The target is alkylmercury lyase from Actinomycetes, possibly a single domain of it, an enzyme of a family that cleaves carbon–mercury bonds. The binding site consists mostly of loops, with a few helical residues at its margins, and the binder is a helical miniprotein of 79 residues.

Target sequence: MRIELLVVADCPHESVAAGVLTTALSDIGLGSLGFTVTVIESQHDAELRHFIGSPTICVDGADVFPQPERPAAIACRRYPGRTGAPALRELRQALKRAAALSTAQ

Starting binder: GLSERDLDELLEVLEDPENEAEAHHLKRIIRRQLKEAGKNPERGREEAVNILRAQYDQWHPGEPMPEKDEEKFRRILNR

The two are predicted to dock like this:
């Protein structure tokens, strides 16, 4: 199971998103797993990853909050509540679901 | 390249940066796209329009961008 935080360079929400991701992983018993930070530098890279904006959280290459109708783009991502990072509760649930899918393989 | 005032006008069409850091970040993204276009300024402008359109969609979910707003982006980017 590989967890990635995808950002554009100098994203103002990176630290908050990393903090929420760290806390969510700890809360669900996956704190030792860690994550990598990947910088999306081009429209081509955004398209390869279906990156719809910074920050994005992926598990095994899949956005844990998928919005397939949004175009891939270098942009600032807005989460529910007009925030730049996902809410802790929603991220915990998304990570639990992703972990369950990973063990089913 | 675009002046700081031109970039402020682009952000006014978008209407909704959350704070100064988010606004500065978006301006930096636009400047970088235009610089990376190099010898193809028309392509650089098209890529900037695509970024602005995607950003509008992020900030105005479920609301299609008015065509007059896209025309404003293009007018400013052509300065």
């Amino acid at each position: 199971m590989r967890i990635e935080l995808l950002v554009v360079a100098d994203c103002p929400h990176e630290s908050v998103a990393a903090g929420v991701l760290t806390t969510a992983l700890s809360d669900i018993g996956l704190g030792s797993l860690g994550f990598t930070v990947t910088v999306i530098e081009s429209q081509h890279d955004a398209e390869l990853r279906h990156f719809i904006g910074s920050p994005t959280i992926c598990v095994d290459g899949a956005d844990v909050f998928p919005q397939p109708e949004r175009p891939a783009a270098i942009a600032c991502r807005r989460y529910p509540g007009r925030t730049g990072a996902p809410a802790l509760r929603e991220l915990r649930q998304a990570l639990k679901r992703a972990a369950a899918l990973s063990t089913a393989q | 390249g675009l002046s700081e005032r031109d970039l402020d006008e682009l952000l006014e069409v978008l209407e909704d940066p959350e704070n100064e850091a988010e606004a500065h970040h978006l301006k930096r993204i636009i400047r970088r796209q235009l610089k990376e276009a190099g010898k193809n300024p028309e392509r650089g402008r098209e890529e900037a329009v695509n970024i602005l359109r995607a950003q509008y969609d992020q900030w105005h979910p479920g609301e299609p961008m008015p065509e007059k707003d896209e025309e404003k982006f293009r007018r400013i980017l052509n300065r």

One part of the site runs from target Val8 to His13. Another runs from Arg70 to Gly84, mixing small and hydrophobic residues with Arg70, Arg77, Arg78 and Arg82. Every structure described here, and every gain, loss or tie, is a computational estimate and not a measurement. Each mutant is made from and compared with the working design, the best binder up to that point.

## Mutant 1: Glu63→Lys

Glu63→Lys reverses the charge of a binder loop residue that has no stable contact with the target. The mutant ranks about level with the starting design, which is kept. The lysine makes no lasting contact either, so charge probably matters little here.

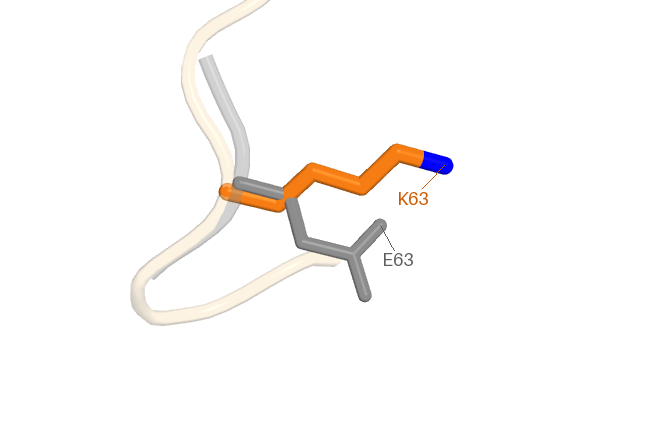
Glu63→Lys, with no target residue near enough to draw; close-ups show the old side chain in gray, the new one in orange and target residues in blue. These views use one predicted model apiece and draw its polar contacts as dashes; only those that persist from model to model count as bonds in the text.

## Mutant 2: Asp16→Gln

Asp16→Gln replaces a binder loop residue that forms salt bridges with target Arg78 and Arg82. The calculation disfavors it. Gln16 has no persistent contact, which suggests that a longer, neutral amide cannot stand in for the short carboxylate beside these arginines.

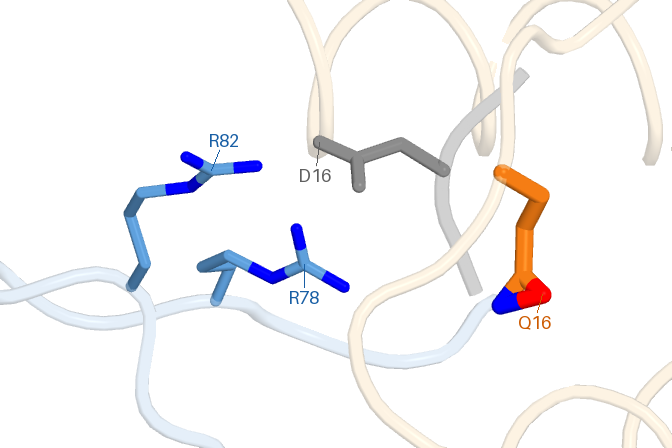
Asp16→Gln beside target Arg78 and Arg82.

## Mutant 3: Glu22→Gly

In the binder's second helix, Glu22→Gly removes a side chain that pairs with target Arg78. This mutant ranks far worse. No reliable binding pose emerges, so new contacts cannot be assigned. The missing charge pair is a likely cause, and glycine may also loosen the helix.

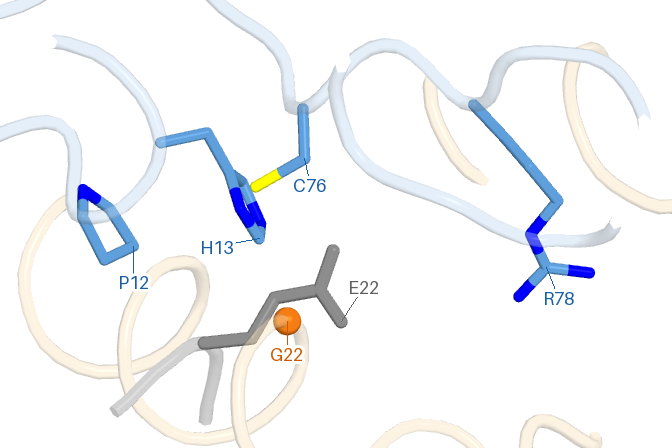
Glu22→Gly with target Pro12, His13, Cys76 and Arg78.

## Mutant 4: Glu18→Pro + Ile51→Val

Glu18→Pro + Ile51→Val alters a binder loop glutamate that bridges to target Arg78 and Arg82, and a third-helix residue that grazes target Ile74. The pair ranks worse. Pro18 only brushes Arg78, Val51 remains marginal, and several contacts shift elsewhere. Loss of the salt bridges is the more plausible cause, although the mutations are not tested separately.

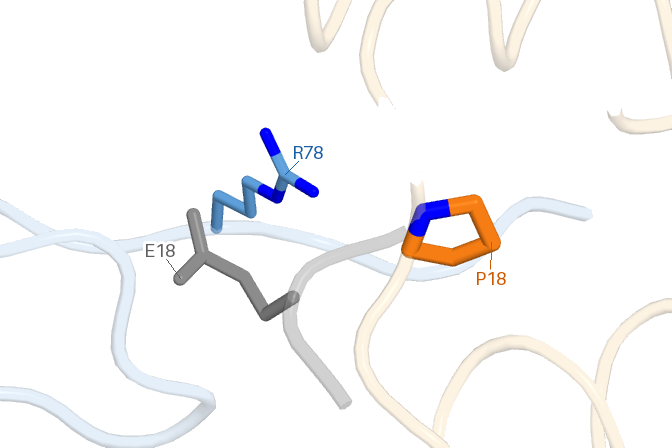
Glu18→Pro near target Arg78, with the old binder laid onto the new pose.

## Mutant 5: Glu22→Gln

Glu22→Gln keeps the size of the binder residue paired with target Arg78 but removes its charge. The mutant is disfavored. Gln22 rests against target His13 without a salt bridge, and binder Gln58 loses its packing with target Arg77. Since glutamine suits a helix well, the charge itself appears to matter.

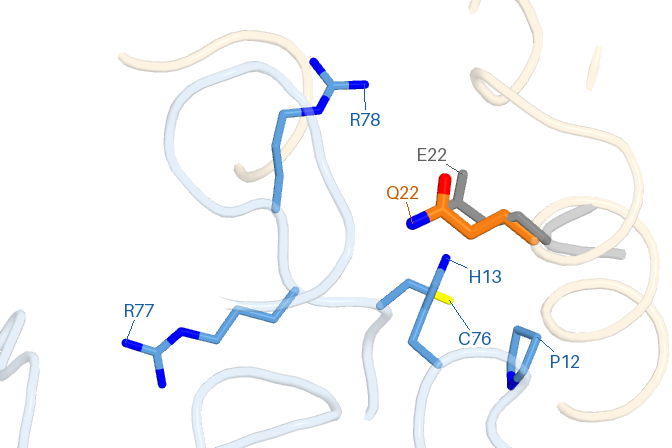
Glu22→Gln with target His13, Arg78 and neighboring residues.

## Mutant 6: Glu20→Pro

Glu20→Pro falls at the start of the binder's second helix, where the glutamate has no regular partner on the target. The calculation favors this mutant, and it becomes the working design. Pro20 has no partner either, so contacts do not explain the gain. Proline often fits the first turn of a helix and may steady the backbone between Asp16 and Glu22.

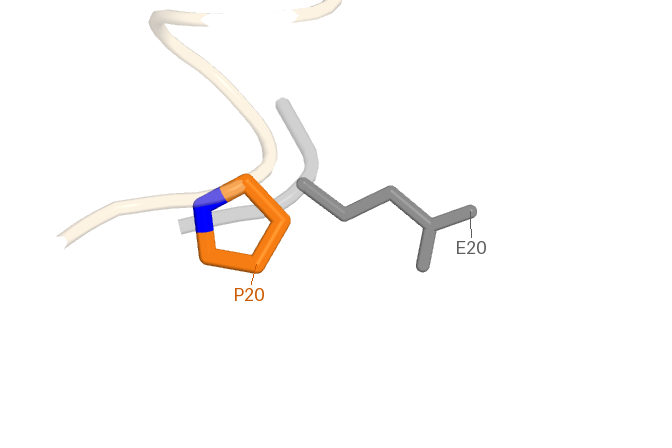
Glu20→Pro, with no target residue near enough to draw.

## Mutant 7: His24→Pro

His24→Pro lies further along the same helix, again at a residue with no stable target contact. It ranks worse. Pro24 stays clear of the target, but binder His25 loses its hydrogen bond to the target Ala9 backbone, and binder Gln58 loses one to target Arg70. Beyond the first turn, proline interrupts helical hydrogen bonding, which probably displaces the neighboring histidine.

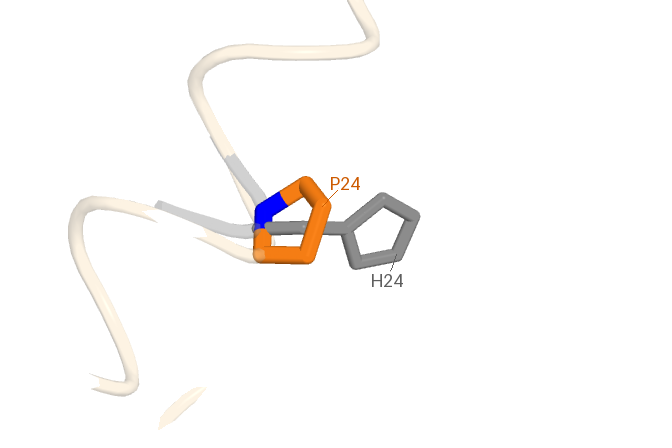
His24→Pro, with no target residue within drawing range.

## Mutant 8: Glu47→Leu

Glu47→Leu puts a hydrophobic side chain in the binder's third helix, where the glutamate makes no lasting target contact. The calculation disfavors the change. Leu47 only skims target Gln43, and the contacts offer no clear reason for the decline.

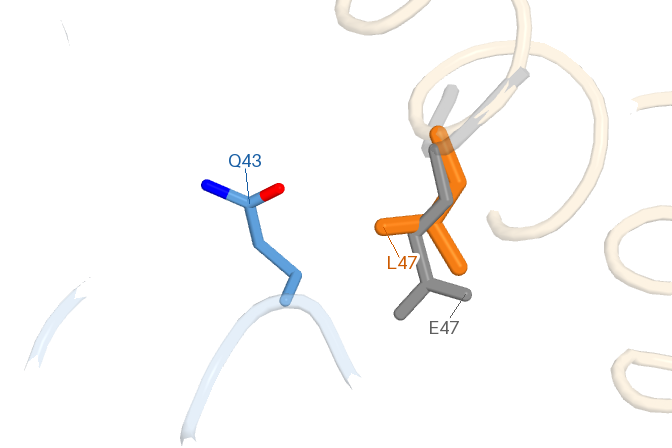
Binder Glu47→Leu near target Gln43.

## Mutant 9: Leu26→Val + Asn50→Arg

Leu26→Val + Asn50→Arg changes residues in the binder's second and third helices, neither in steady contact with the target. The mutant ranks better, and both mutations enter the working design. Val26 packs against target Cys76 and Arg50 against target Gln43, while hydrogen bonds from binder His25 to target Asp10 and from binder Gln58 to target Arg70 disappear. The added packing may outweigh those losses, but neither mutation can be credited alone.

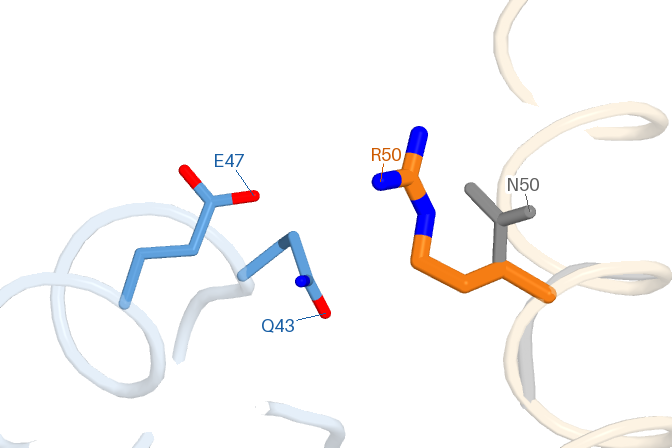
Asn50→Arg with target Gln43 and Glu47.

## Mutant 10: Arg32→Lys

Arg32→Lys retains the positive charge of a binder second-helix residue that forms a salt bridge with target Asp10. The ranking is essentially unchanged, and the arginine stays. Lys32 holds no stable contact, while binder Arg28 gains a hydrogen bond to the Asp10 backbone. The bridge from position 32 thus seems dispensable, perhaps because Arg28 compensates.

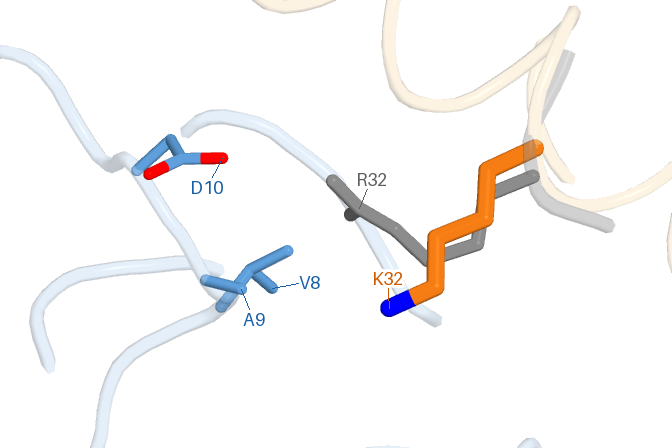
Arg32→Lys with target Val8, Ala9 and Asp10.

## Mutant 11: Glu18→Ser + His25→Glu

Glu18→Ser + His25→Glu replaces the binder glutamate paired with target Arg82 and the histidine that lies across target Val8, Asp10, Cys11 and Pro12 and hydrogen-bonds to the Ala9 backbone. The calculation strongly disfavors the pair. Ser18 hardly reaches the arginines. Glu25 touches target Val8, Pro12 and Cys76 but lacks the hydrogen bond, and its charge may be unwelcome near Asp10. Either mutation could account for the drop.

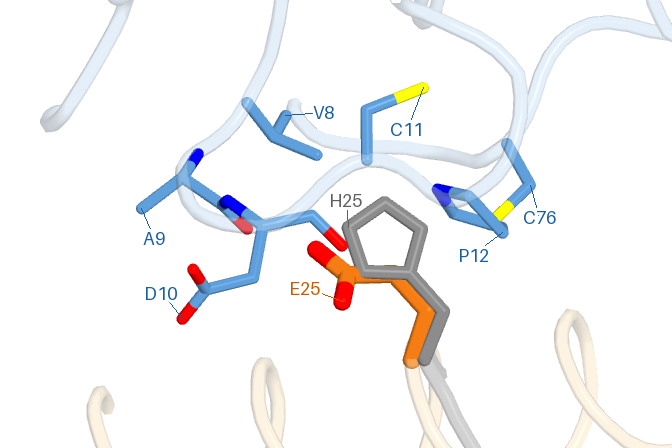
His25→Glu against target Val8 through Pro12 and Cys76.

## Mutant 12: Asp16→Glu + Gln58→Arg

Asp16→Glu + Gln58→Arg lengthens the binder acid that bridges to target Arg78 and Arg82, and replaces a third-helix glutamine that hydrogen-bonds to the backbones of target Ile52 and Arg78 and packs against Arg77. The mutant ranks far worse. Glu16 keeps its charge but has no steady contact, suggesting that length matters too. Arg58 bonds to the Ile52 and Pro71 backbones but sits close to target Arg70, where repulsion probably adds to the cost.

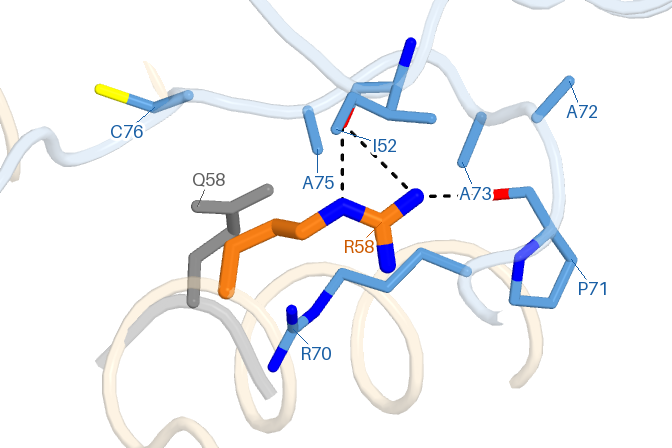
Gln58→Arg with target Ile52, Arg70, Pro71 and nearby loop residues.

## Mutant 13: Gln58→Glu

Gln58→Glu turns the binder amide that links the target Ile52 and Arg78 backbones into an acid. It is strongly disfavored. Glu58 gains a salt bridge with target Arg70 and keeps the Arg77 and Arg78 contacts, but the bond to Ile52 is gone, as is binder Arg32's bridge to target Asp10. Glutamine can both donate and accept hydrogen bonds, whereas a carboxylate only accepts, and the new charge pair apparently cannot make up the difference.

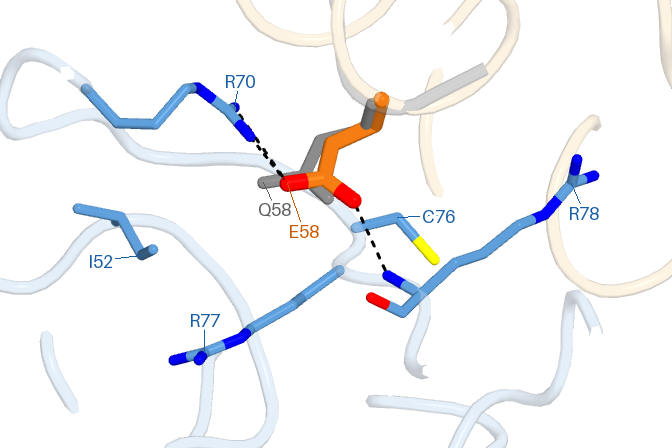
Gln58→Glu with target Ile52, Arg70, Cys76, Arg77 and Arg78.

## Mutant 14: His25→Phe + Glu47→Leu

His25→Phe + Glu47→Leu exchanges the binder histidine that covers the target's Val8–Pro12 loop and a glutamate with no regular contact. This combination ranks worse. Phe25 extends its packing to target Ser54 and Cys76 but cannot hydrogen-bond to Ala9, and Leu47 packs against target Gln43. Because Glu47→Leu alone is disfavored in an earlier working design, the effect of the phenylalanine remains uncertain.

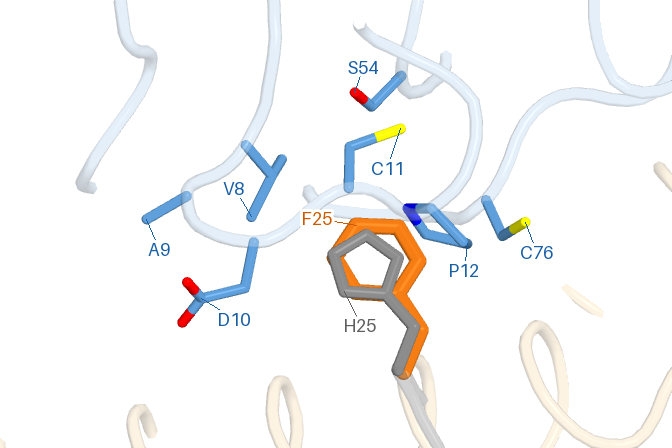
His25→Phe with target Val8 through Pro12, Ser54 and Cys76.

## Mutant 15: Asp16→Pro + Lys35→Glu

Asp16→Pro + Lys35→Glu removes the binder aspartate paired with target Arg78 and Arg82 and reverses a second-helix charge that has no stable target contact. The mutant falls far below the working design. Neither new residue engages the target. Binder Pro17 now lies against Arg78, but Glu18 loses its bridge to Arg82. Disruption of the acidic loop is the likeliest explanation, though Glu35 may contribute.

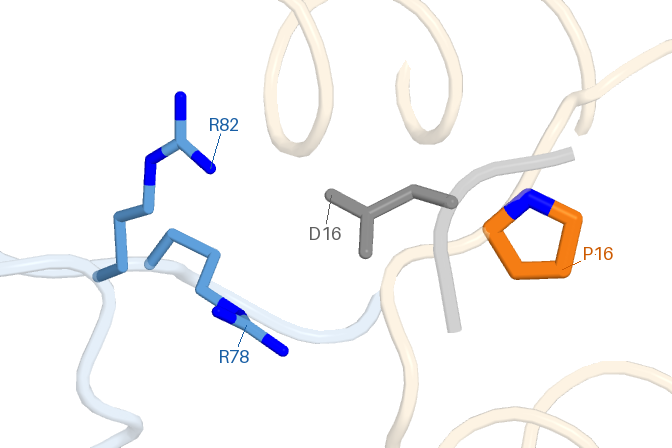
Asp16→Pro beside target Arg78 and Arg82.

## Mutant 16: Glu22→Leu + Ala54→Leu

Glu22→Leu + Ala54→Leu acts on the binder glutamate that now hydrogen-bonds to target His13 as well as pairing with Arg78, and on a third-helix alanine lightly touching target Ala73 and Ala75. The calculation strongly disfavors it. Leu22 packs against target Cys76, Arg78, Arg82 and Thr83, and Leu54 against Pro71 and Ala73, while binder Ala21 and His25 lose contacts with the Val8–Pro12 loop. Nonpolar packing seems a poor substitute for the charge at 22, and the bulk at 54 may also interfere.

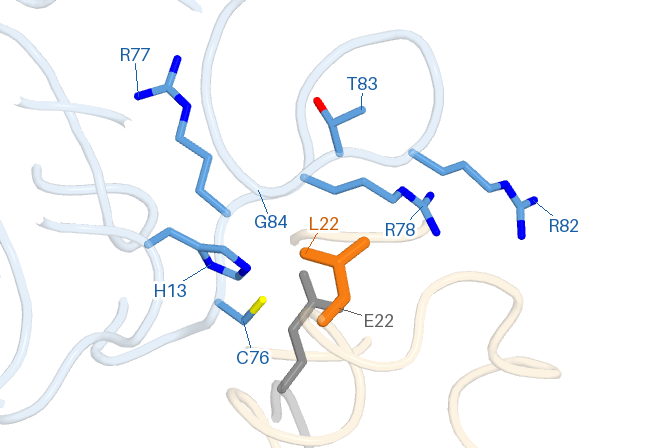
Glu22→Leu with target His13, Cys76, Arg78, Arg82 and their neighbors.

## Mutant 17: Ala21→Leu + Ile51→Gln

Ala21→Leu + Ile51→Gln enlarges the binder residue resting on target Pro12 and makes polar the one that grazes target Ile74. It ranks much worse. Leu21 still meets Pro12, Gln51 only brushes Ile74 and Ala75, and binder Arg32 loses its bridge to target Asp10. These modest changes do not explain so large a decline; crowding at Pro12 or poorer packing within the binder is possible.

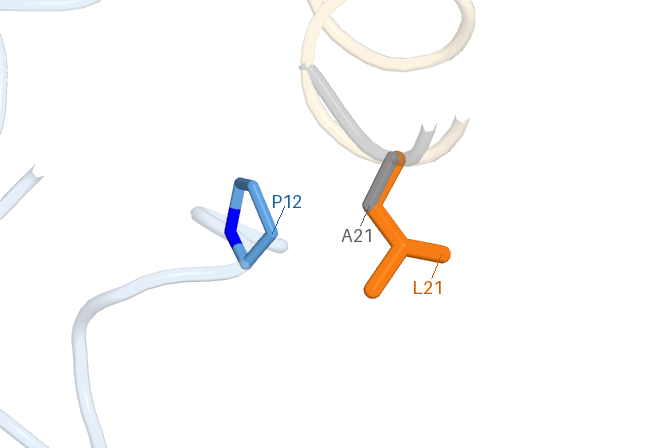
Ala21→Leu against target Pro12.

## Mutant 18: Asp16→His

Asp16→His places an imidazole ring where the binder's aspartate pairs with target Arg78 and Arg82. The mutant is heavily disfavored. His16 forms no lasting contact, and binder Pro17 moves against Arg78. As with glutamine, glutamate and proline, the salt bridges vanish, which points to a need for both the charge and the short reach of aspartate.

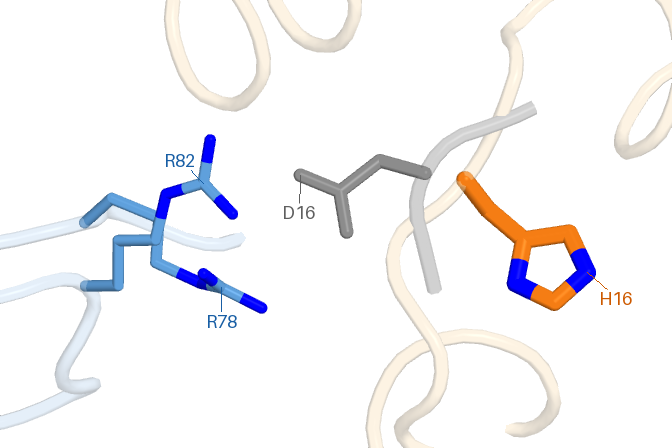
Asp16→His beside target Arg78 and Arg82.

## Mutant 19: Ile29→Ser + Arg50→Tyr

Ile29→Ser + Arg50→Tyr replaces a binder second-helix residue packed against target Val8 and Ile74, along with the arginine lying on target Gln43. The pair ranks far worse. The pose shifts, leaving Ser29 with only glancing contacts and costing binder Glu22 its bridge to target Arg78. Tyr50 packs against target Gln43 and Ala73 and bonds to the Ala72 backbone. Removing a hydrophobic anchor may let the helix slide, although the tyrosine could also drive the movement.

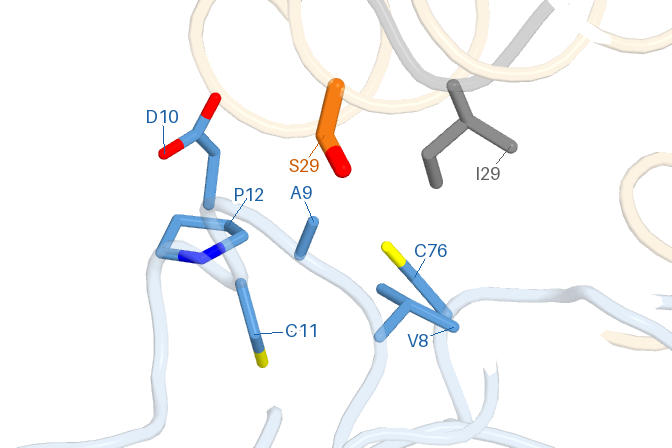
Ile29→Ser with target Val8 through Pro12 and Cys76, the old binder laid onto the new pose.

## The final design and the target's preferences

The best design overall is mutant 9, carrying Glu20→Pro + Leu26→Val + Asn50→Arg. It ranks far better than the start, and its interface is predicted with confidence.

Final binder: GLSERDLDELLEVLEDPENPAEAHHVKRIIRRQLKEAGKNPERGREEAVRILRAQYDQWHPGEPMPEKDEEKFRRILNR

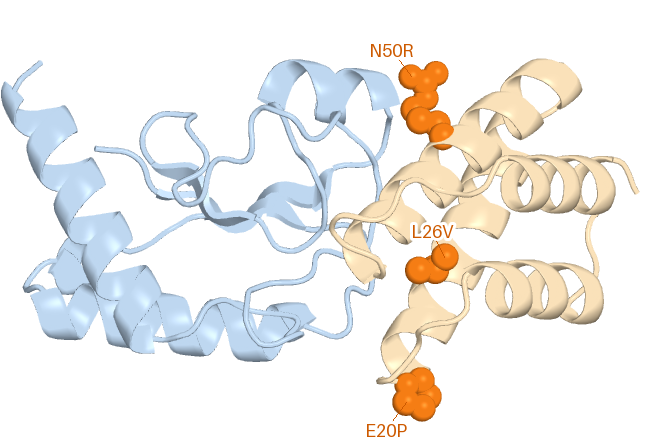
The final complex, with the target in pale blue, the binder in pale orange and side chains that differ from the start as orange spheres.

The predictions favor a cluster of binder acids facing target Arg78 and Arg82: a short aspartate at 16, a glutamate at 22 that also reaches target His13, and, on evidence from paired mutations only, a glutamate at 18. They also favor a neutral glutamine at 58, which hydrogen-bonds to the target backbone alongside binder Gln55 and Asp57, while Trp59 rests on Arg78. The last three are not varied.

Against the target's Val8–Pro12 loop, the best-ranked arrangement is a small Ala21, a His25 that both packs and hydrogen-bonds, and a hydrophobic Ile29, although each is changed only alongside another mutation. Val26 and Arg50 are favored together, adding packing with target Cys76 and Gln43. Proline is favored at the start of the second helix, while positions 32 and 63 tolerate lysine.

The calculations argue against neutralizing the acidic cluster, charging position 58, placing proline inside the second helix, or putting leucine at binder position 47. A new salt bridge or broader packing does not reliably improve predicted binding when it costs an existing, well-matched polar contact.